Client: The target is a DUF192 domain-containing protein, with this sequence: MAQLYRLETETGSVVAEHVEVADTLWSRFMGLMFRRELPASHGLAIRPCNSIHMFFMRFALDVVFVDGDGRVVRVVESIRPWRASSLVRGAKAAIELPAGTAARFGVAPGVLVRMVEAGPAAA

My starting minibinder is: SEAERNARMMAKWILRAVMGVYDTPEDIRKELENFFRKLKEVAKKVFEKEGDEEAKKVVLKHVERVKELAFEEFKELQ

The two are predicted to dock like this:
């Protein structure tokens, strides 16, 4: 049963309600591969992580890279399947979100975000 | 080709990820086998459930090529 989190900005905006964590070798590699969609308000935090790949992805994502304090160091908007990011210096985690989410909630370099426990996954 | 380039990029990514966790050649080789076995099984399940035999065939062929390239690259590092 996976622990779910809520992603919030320091100002209290809820960027995503149901964020899973990928923190094993396999889960970090798998990410969201082969899934048909990532629903609104869902996300995946990959940690540790300083670069991402979109191999076998079926949809575009926003990717928010954060440092050890949860401060956004880079946002890669709407990265399409079969692409990859460069290494992101200072990044300790990557948070994958539906494409368009970062702009919608003003998530940009310098913004502080945090992961708040939200209880176990419904599924 | 683009497919071959993507396969080489994916092979490097997987190899580097495994080598970031495992230290000995034996453990790295074992985990590479395990990684590709699991990847093939997930891909097979997904596309069989969706009834998409064409996608299954294409993806499994690509995974096999990525596996070949990952082991070739690992051998060159030895």
């Amino acid at each position: 049963m996976a622990q779910l989190y809520r992603l919030e900005t320091e100002t209290g905006s809820v960027v995503a309600e149901h964020v899973e964590v990928a923190d094993t070798l396999w889960s970090r590699f798998m990410g969201l591969m082969f899934r048909r969609e990532l629903p609104a308000s869902h996300g995946l935090a990959i940690r540790p992580c300083n670069s991402i790949h979109m191999f076998f992805m079926r949809f575009a994502l926003d990717v928010v890279f954060v440092d050890g304090d949860g401060r956004v160091v880079r946002v890669v908007e709407s990265i399409r399947p079969w692409r990859a990011s460069s290494l992101v210096r200072g990044a300790k985690a990557a948070i994958e979100l539906p494409a368009g989410t970062a702009a919608r909630f003003g998530v940009a370099p310098g913004v502080l975000v945090r992961m708040v426990e939200a209880g176990p996954a419904a599924a | 080709s683009e497919a071959e380039r993507n396969a080489r990029m994916m092979a490097k990514w997987i190899l580097r990820a495994v080598m970031g966790v495992y230290d000995t050649p034996e453990d790295i080789r074992k985990e590479l086998e395990n990684f590709f076995r699991k990847l093939k099984e997930v891909a097979k399940k997904v596309f069989e459930k969706e009834g998409d035999e064409e996608a299954k065939k294409v993806v499994l062929k690509h995974v096999e090529r990525v596996k070949e390239l990952a082991f070739e690259e690992f051998k060159e590092l030895q």

Consultant: The structures here are computer models, and every effect on binding is predicted from them rather than measured.

Client: In the first round, I14 on the binder's first helix rests against the target's F29. After I14V, how well does this binder bind?

Consultant: Probably about as well as before, so the starting design remains the parent sequence. Valine still reaches F29, which suggests a slightly smaller hydrophobic side chain can do the same job.

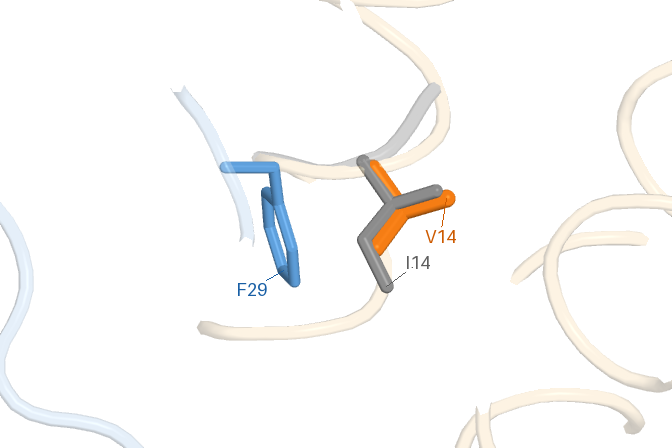
I14V beside target F29, with the old side chain in gray, the new one in orange and the target in blue. These views use one predicted model apiece and draw its polar contacts as dashes; a bond that most other predictions lack is treated as absent in the text.

Client: A43, on the binder's second helix, touches target F34. How does A43V look for binding?

Consultant: Unremarkable, with predicted binding unchanged, so A43 stays. Valine also meets F34, while binder V42 picks up target M30 and binder L39 loses F34. The extra bulk seems only to redistribute the packing.

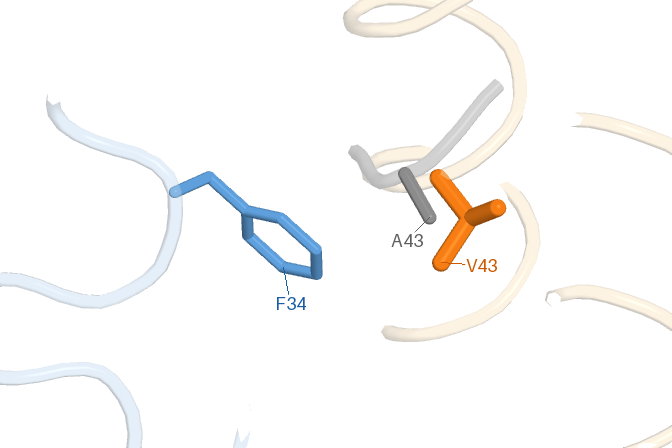
A43V shown with target F34.

Client: H62, on the binder's third helix, lies against target F56 and W82. Would the H62F variant bind more weakly than the parent sequence, or more strongly?

Consultant: Much more strongly, the predictions say, and H62F is carried forward. Phenylalanine touches the same two residues. The likely explanation is that a wholly nonpolar ring suits these aromatic neighbours better than histidine, whose nitrogens are costly to shield from water.

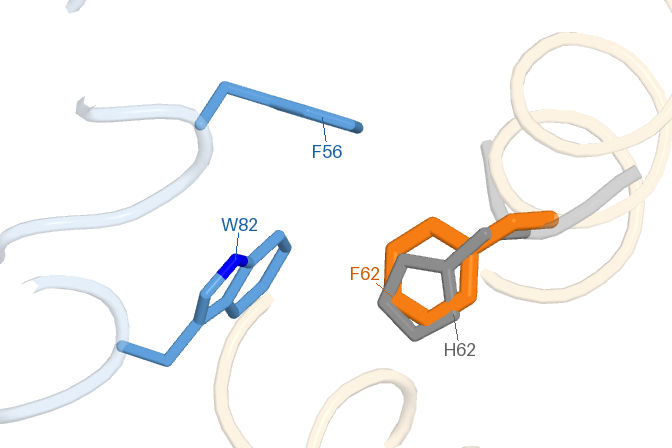
H62F shown with target F56 and W82.

Client: A17, on the binder's first helix, only grazes target L25. What does A17Y do to affinity?

Consultant: It raises predicted affinity, so A17Y joins H62F in the parent sequence. Tyrosine lies against target L25 and F29 and hydrogen-bonds to the L25 backbone. Meanwhile binder M10 trades target F29 for W82, and binder W13 loses target S51. The gain plausibly comes from spanning a gap that alanine leaves open.

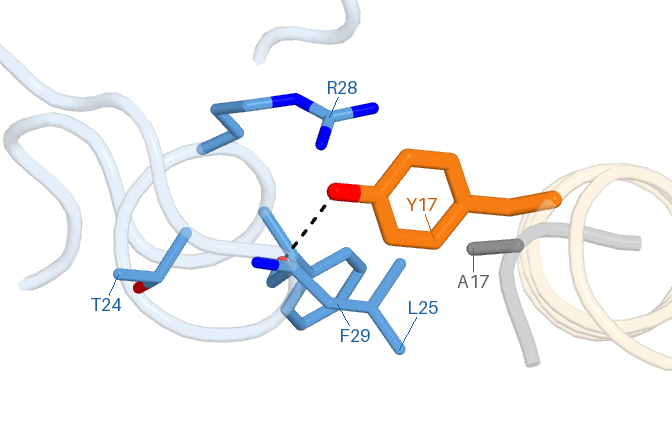
A17Y shown with target T24, L25, R28 and F29.

Client: Binder F47, in the second helix, contacts target F34. How well does the design bind after F47W?

Consultant: Probably less well than before, so F47 stays. Tryptophan still contacts F34, and the contacts alone don't explain the decline. Its larger ring may simply fit less comfortably.

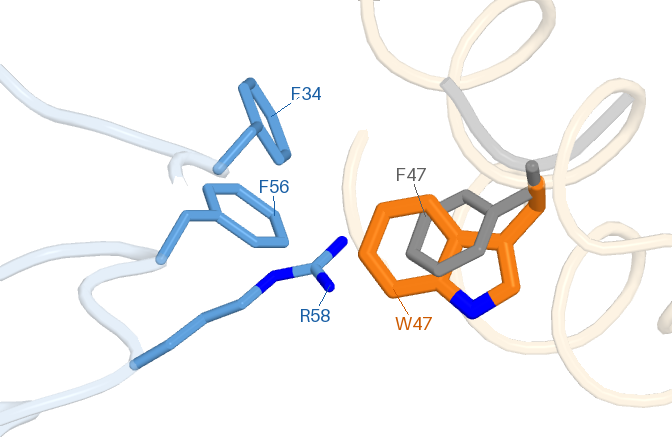
F47W shown with target F34, F56 and R58.

Client: W13, in the binder's first helix, touches target F29, I52, H53 and F55. How does W13F look?

Consultant: Very poor; predicted binding deteriorates sharply, and W13 is retained. Phenylalanine keeps F29, H53 and F55 but loses I52. This broad patch apparently needs the reach of tryptophan's double ring.

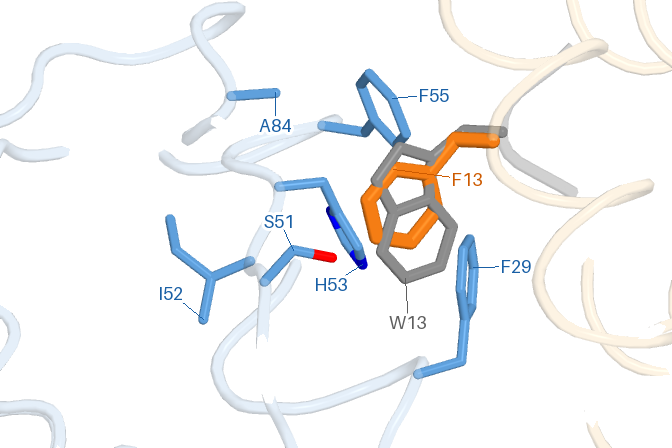
W13F shown with target F29, S51, I52, H53, F55 and A84.

Client: Binder V63, in the third helix, sits against target F56. Would V63S make binding weaker or stronger?

Consultant: Far weaker in the predictions, so it is dropped. Serine hardly reaches F56, and the first helix's contacts shift too. Binder Y17 loses its hydrogen bond, binder M10 trades target W82 for F29, and binder W13 trades target F29 for S51 and A84. A small polar group probably leaves F56 poorly covered and unsettles the surrounding fit.

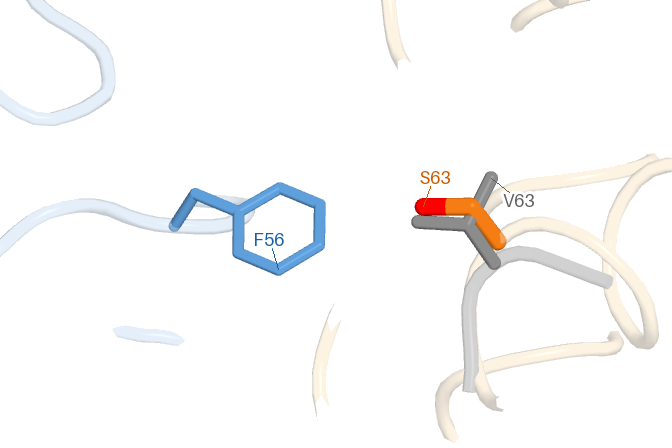
V63S shown with target F56.

Client: At that same valine against target F56, what does V63W do to affinity?

Consultant: It greatly reduces computed affinity, so V63 stays. Tryptophan touches target M33 as well as F56, and binder L39 gains target W26 and F29, but extra contacts need not mean a better fit. Taken with serine, this suggests the position needs a side chain both nonpolar and compact.

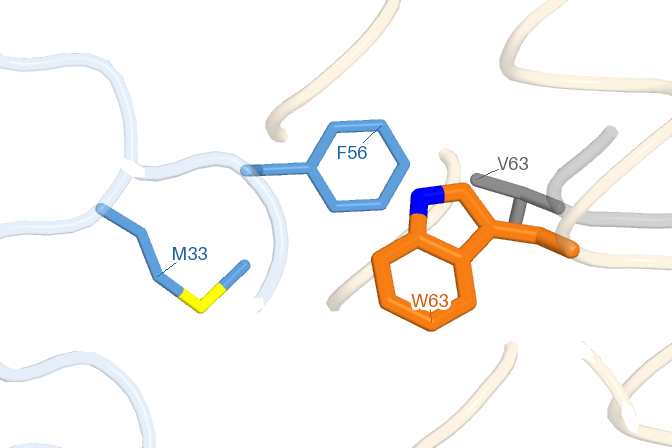
V63W shown with target M33 and F56.

Client: M10, on the binder's first helix, nestles among target F55, F56 and W82. After M10E, how well does it bind?

Consultant: Probably far less well, and M10 is kept. The modelling gives no reliable placement for this variant, so its contacts can't be described. A reasonable inference is that glutamate's charge is badly tolerated among aromatic rings, where flexible, nonpolar methionine fits readily.

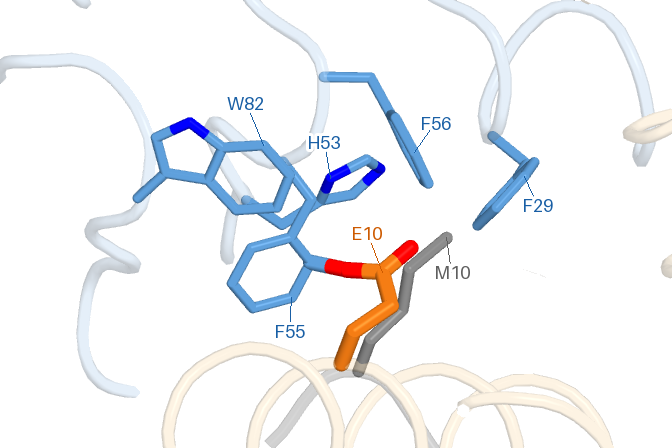
M10E shown with target F29, H53, F55, F56 and W82.

Client: Binder F62 now occupies the third-helix spot beside target F56 and W82. How does F62Y look for binding?

Consultant: Poor, with a large predicted loss, so F62 remains. Tyrosine keeps both neighbours, though binder M10 loses W82. Since histidine also fares much worse than phenylalanine, this site seems to disfavor polar atoms on the ring, even a single hydroxyl.

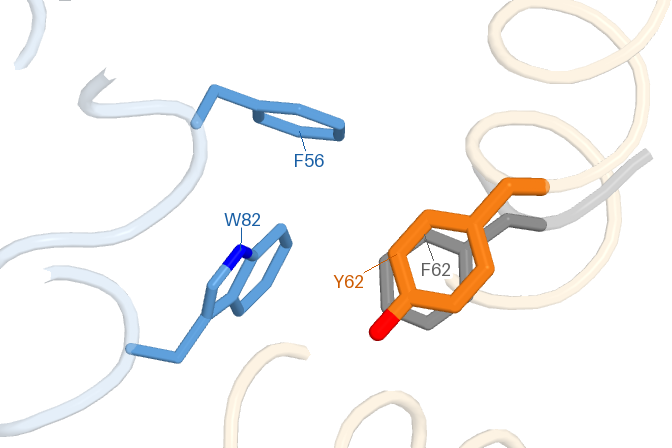
F62Y shown with target F56 and W82.

Client: F35, on the binder's second helix, touches target L25, W26 and F29. Would F35M bind more weakly than the parent sequence, or more strongly?

Consultant: More strongly, by prediction, so F35M is carried forward with H62F and A17Y. Methionine keeps only F29, but binder L39 gains target F56 and binder V42 gains target M30. A flexible chain in place of a rigid ring may let the rest of the helix settle better.

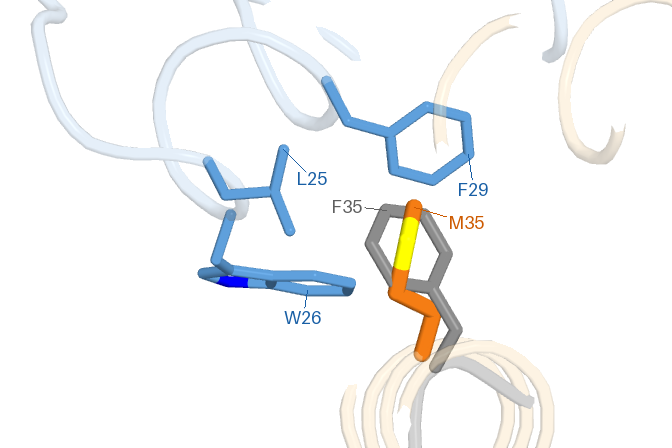
F35M shown with target L25, W26 and F29.

Client: Binder R37, also in the second helix, makes no lasting contact with the target. What does R37K do to affinity?

Consultant: It leaves predicted affinity alone and isn't adopted. Lysine has no consistent partner either, although binder L39 gains target F29. Exchanging one positive residue for another away from the interface presumably matters little.

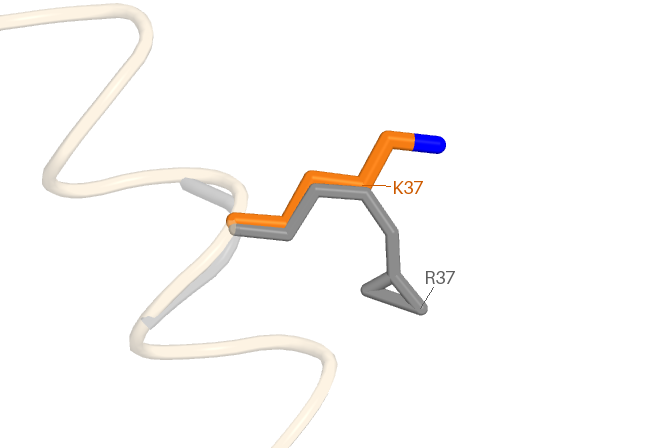
R37K, with no target residue near enough to be drawn.

Client: R8, in the binder's first helix, also lacks a steady partner on the target. How is binding after R8K?

Consultant: Probably about the same, so the parent sequence keeps R8. Lysine likewise stays clear of the target and preserves the charge, which would account for the result.

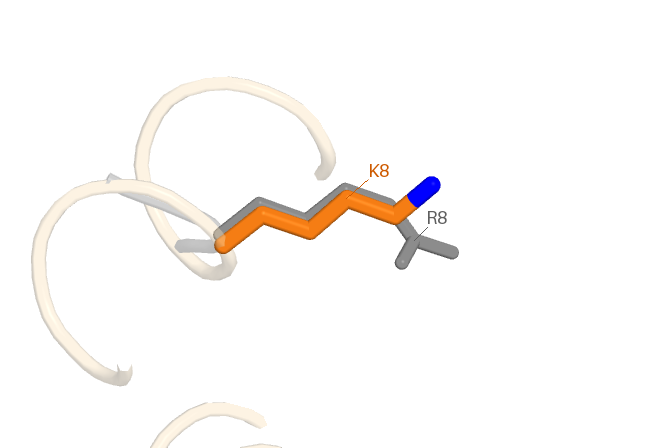
R8K, with no target residue within drawing range.

Client: Binder Y17, in the first helix, now touches target L25, R28 and F29 and hydrogen-bonds to the L25 backbone. How does Y17Q look?

Consultant: Very poor; modelled binding falls steeply, so Y17 stays. Glutamine merely brushes L25 and R28, without the hydrogen bond. Elsewhere, binder M10 trades target W82 for F29, binder M35 gains target L25 and W26, and binder L39 and V42 lose target F56 and M30, respectively. Like alanine, glutamine lacks the ring that seems to fill this space and position the hydrogen bond.

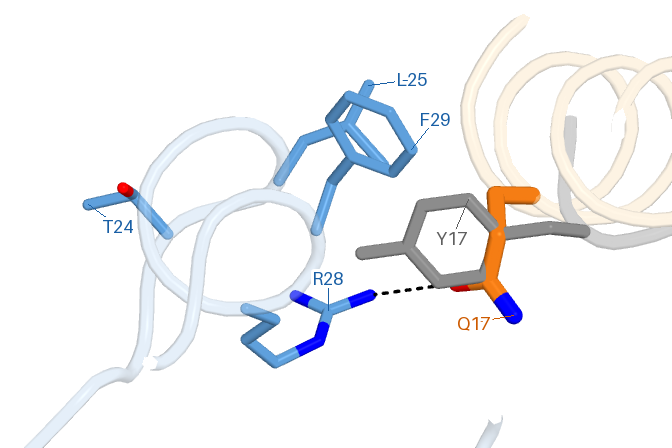
Y17Q shown with target T24, L25, R28 and F29.

Client: This round returns to binder I14, in the first helix against target F29. Would I14N bind more weakly or more strongly?

Consultant: Much more weakly, the predictions indicate, so I14 is retained. Asparagine still touches F29, as binder M10 and L39 now do, while binder V42 loses target M30. Given that valine is tolerated in the starting design, polarity beside the F29 ring is a likelier problem than size.

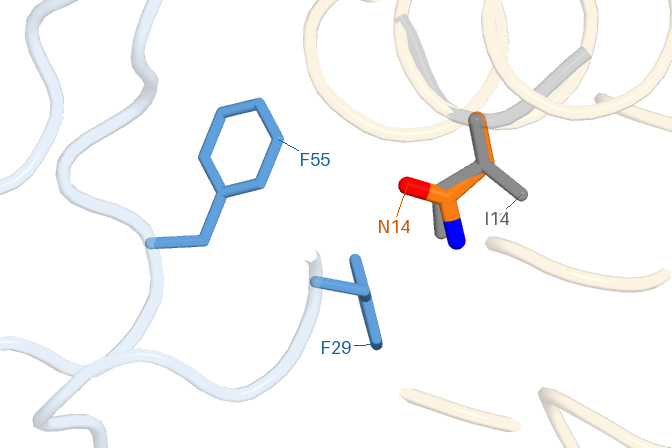
I14N shown with target F29 and F55.

Client: Farther along that helix, binder V21 leans on target L25. What does V21N do to affinity?

Consultant: It leaves expected affinity about where it is, and V21 stays. Asparagine maintains the L25 contact, and binder Y22 joins in. This position may be near enough to the rim for a polar group to stay in water.

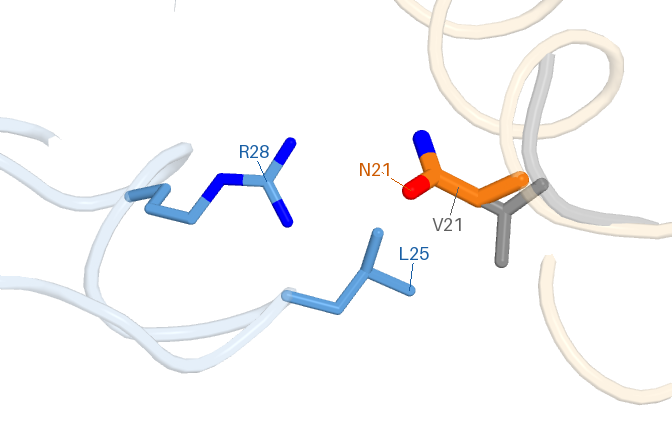
V21N shown with target L25 and R28.

Client: N6, early in the binder's first helix, touches target W82. After N6R, how well does the design bind?

Consultant: Probably as well as before, so the mutation isn't kept. Arginine also lies against W82, while binder L39 loses target F56. The W82 contact here seems to accept quite different polar side chains.

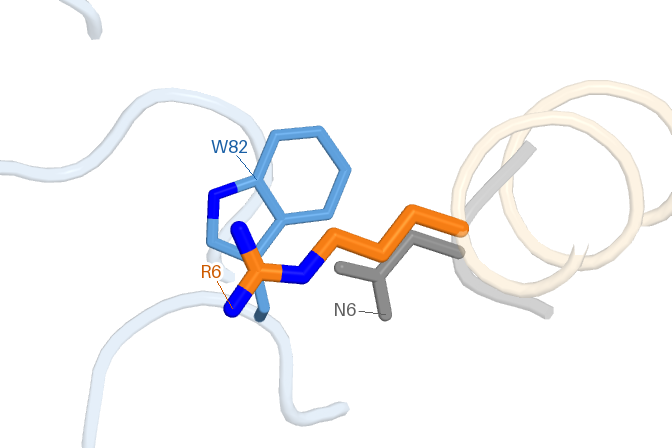
N6R shown with target W82.

Client: V59, in the binder's third helix, contacts target F56. How does V59S look for binding?

Consultant: Unremarkable, with little predicted change, so the parent sequence stands. Serine still touches F56, binder A43 gains target F34, and binder M10 loses target W82. The same substitution is very costly at binder V63, which suggests that position 59 matters less for covering F56.

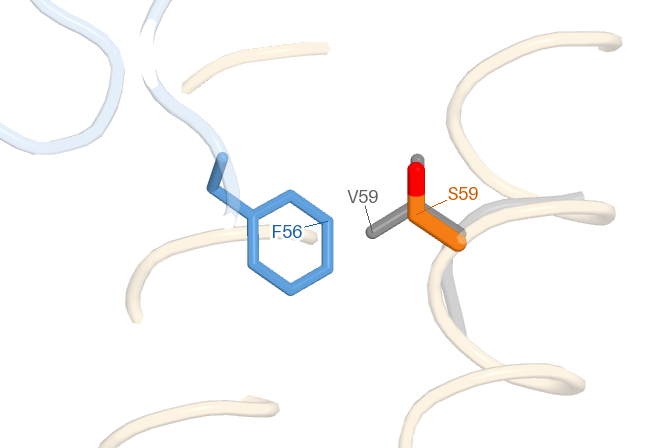
V59S shown with target F56.

Client: Which design comes out best overall?

Consultant: The one carrying A17Y+F35M+H62F. It is predicted to bind far better than the starting design, and its interface is modelled with confidence. Its sequence is: SEAERNARMMAKWILRYVMGVYDTPEDIRKELENMFRKLKEVAKKVFEKEGDEEAKKVVLKFVERVKELAFEEFKELQ

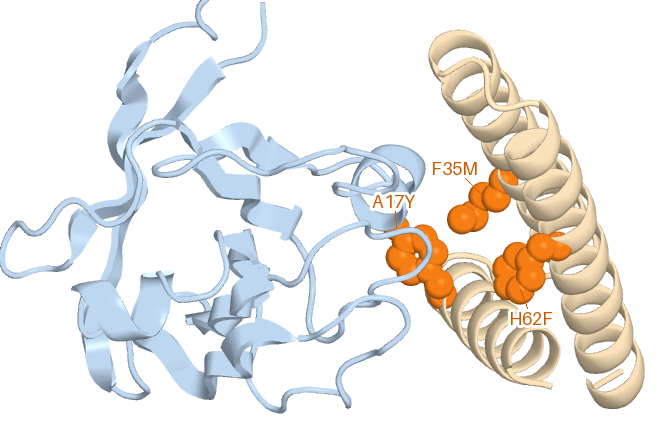
The whole final complex, with the target in pale blue, the binder in pale orange and the side chains of A17Y+F35M+H62F as orange spheres.

Client: So what does this target want from a binder?

Consultant: The predictions favor closely fitted nonpolar side chains over its largely aromatic surface. On the binder's first helix, that means methionine at 10 for target F55, F56 and W82, tryptophan at 13 for target F29, I52, H53 and F55, and isoleucine or valine at 14 for target F29. Tyrosine at 17 adds both ring packing and a hydrogen bond to the target's L25 backbone.

On the second helix, they favor methionine over phenylalanine at 35, beside target F29, and phenylalanine over tryptophan at 47, beside target F34. Binder E50 forms modelled salt bridges with target R36 and R58, though no mutation tests their value. On the third helix, target F56 is best served by phenylalanine at 62 and a compact valine at 63.

The predictions argue against polar or charged groups at binder positions 10, 14, 62 and 63, smaller side chains at 13 and 17, and extra bulk at 47 and 63. Positions 6, 8, 21, 37, 43 and 59 tolerate the mutations tried, but gain nothing clear from them.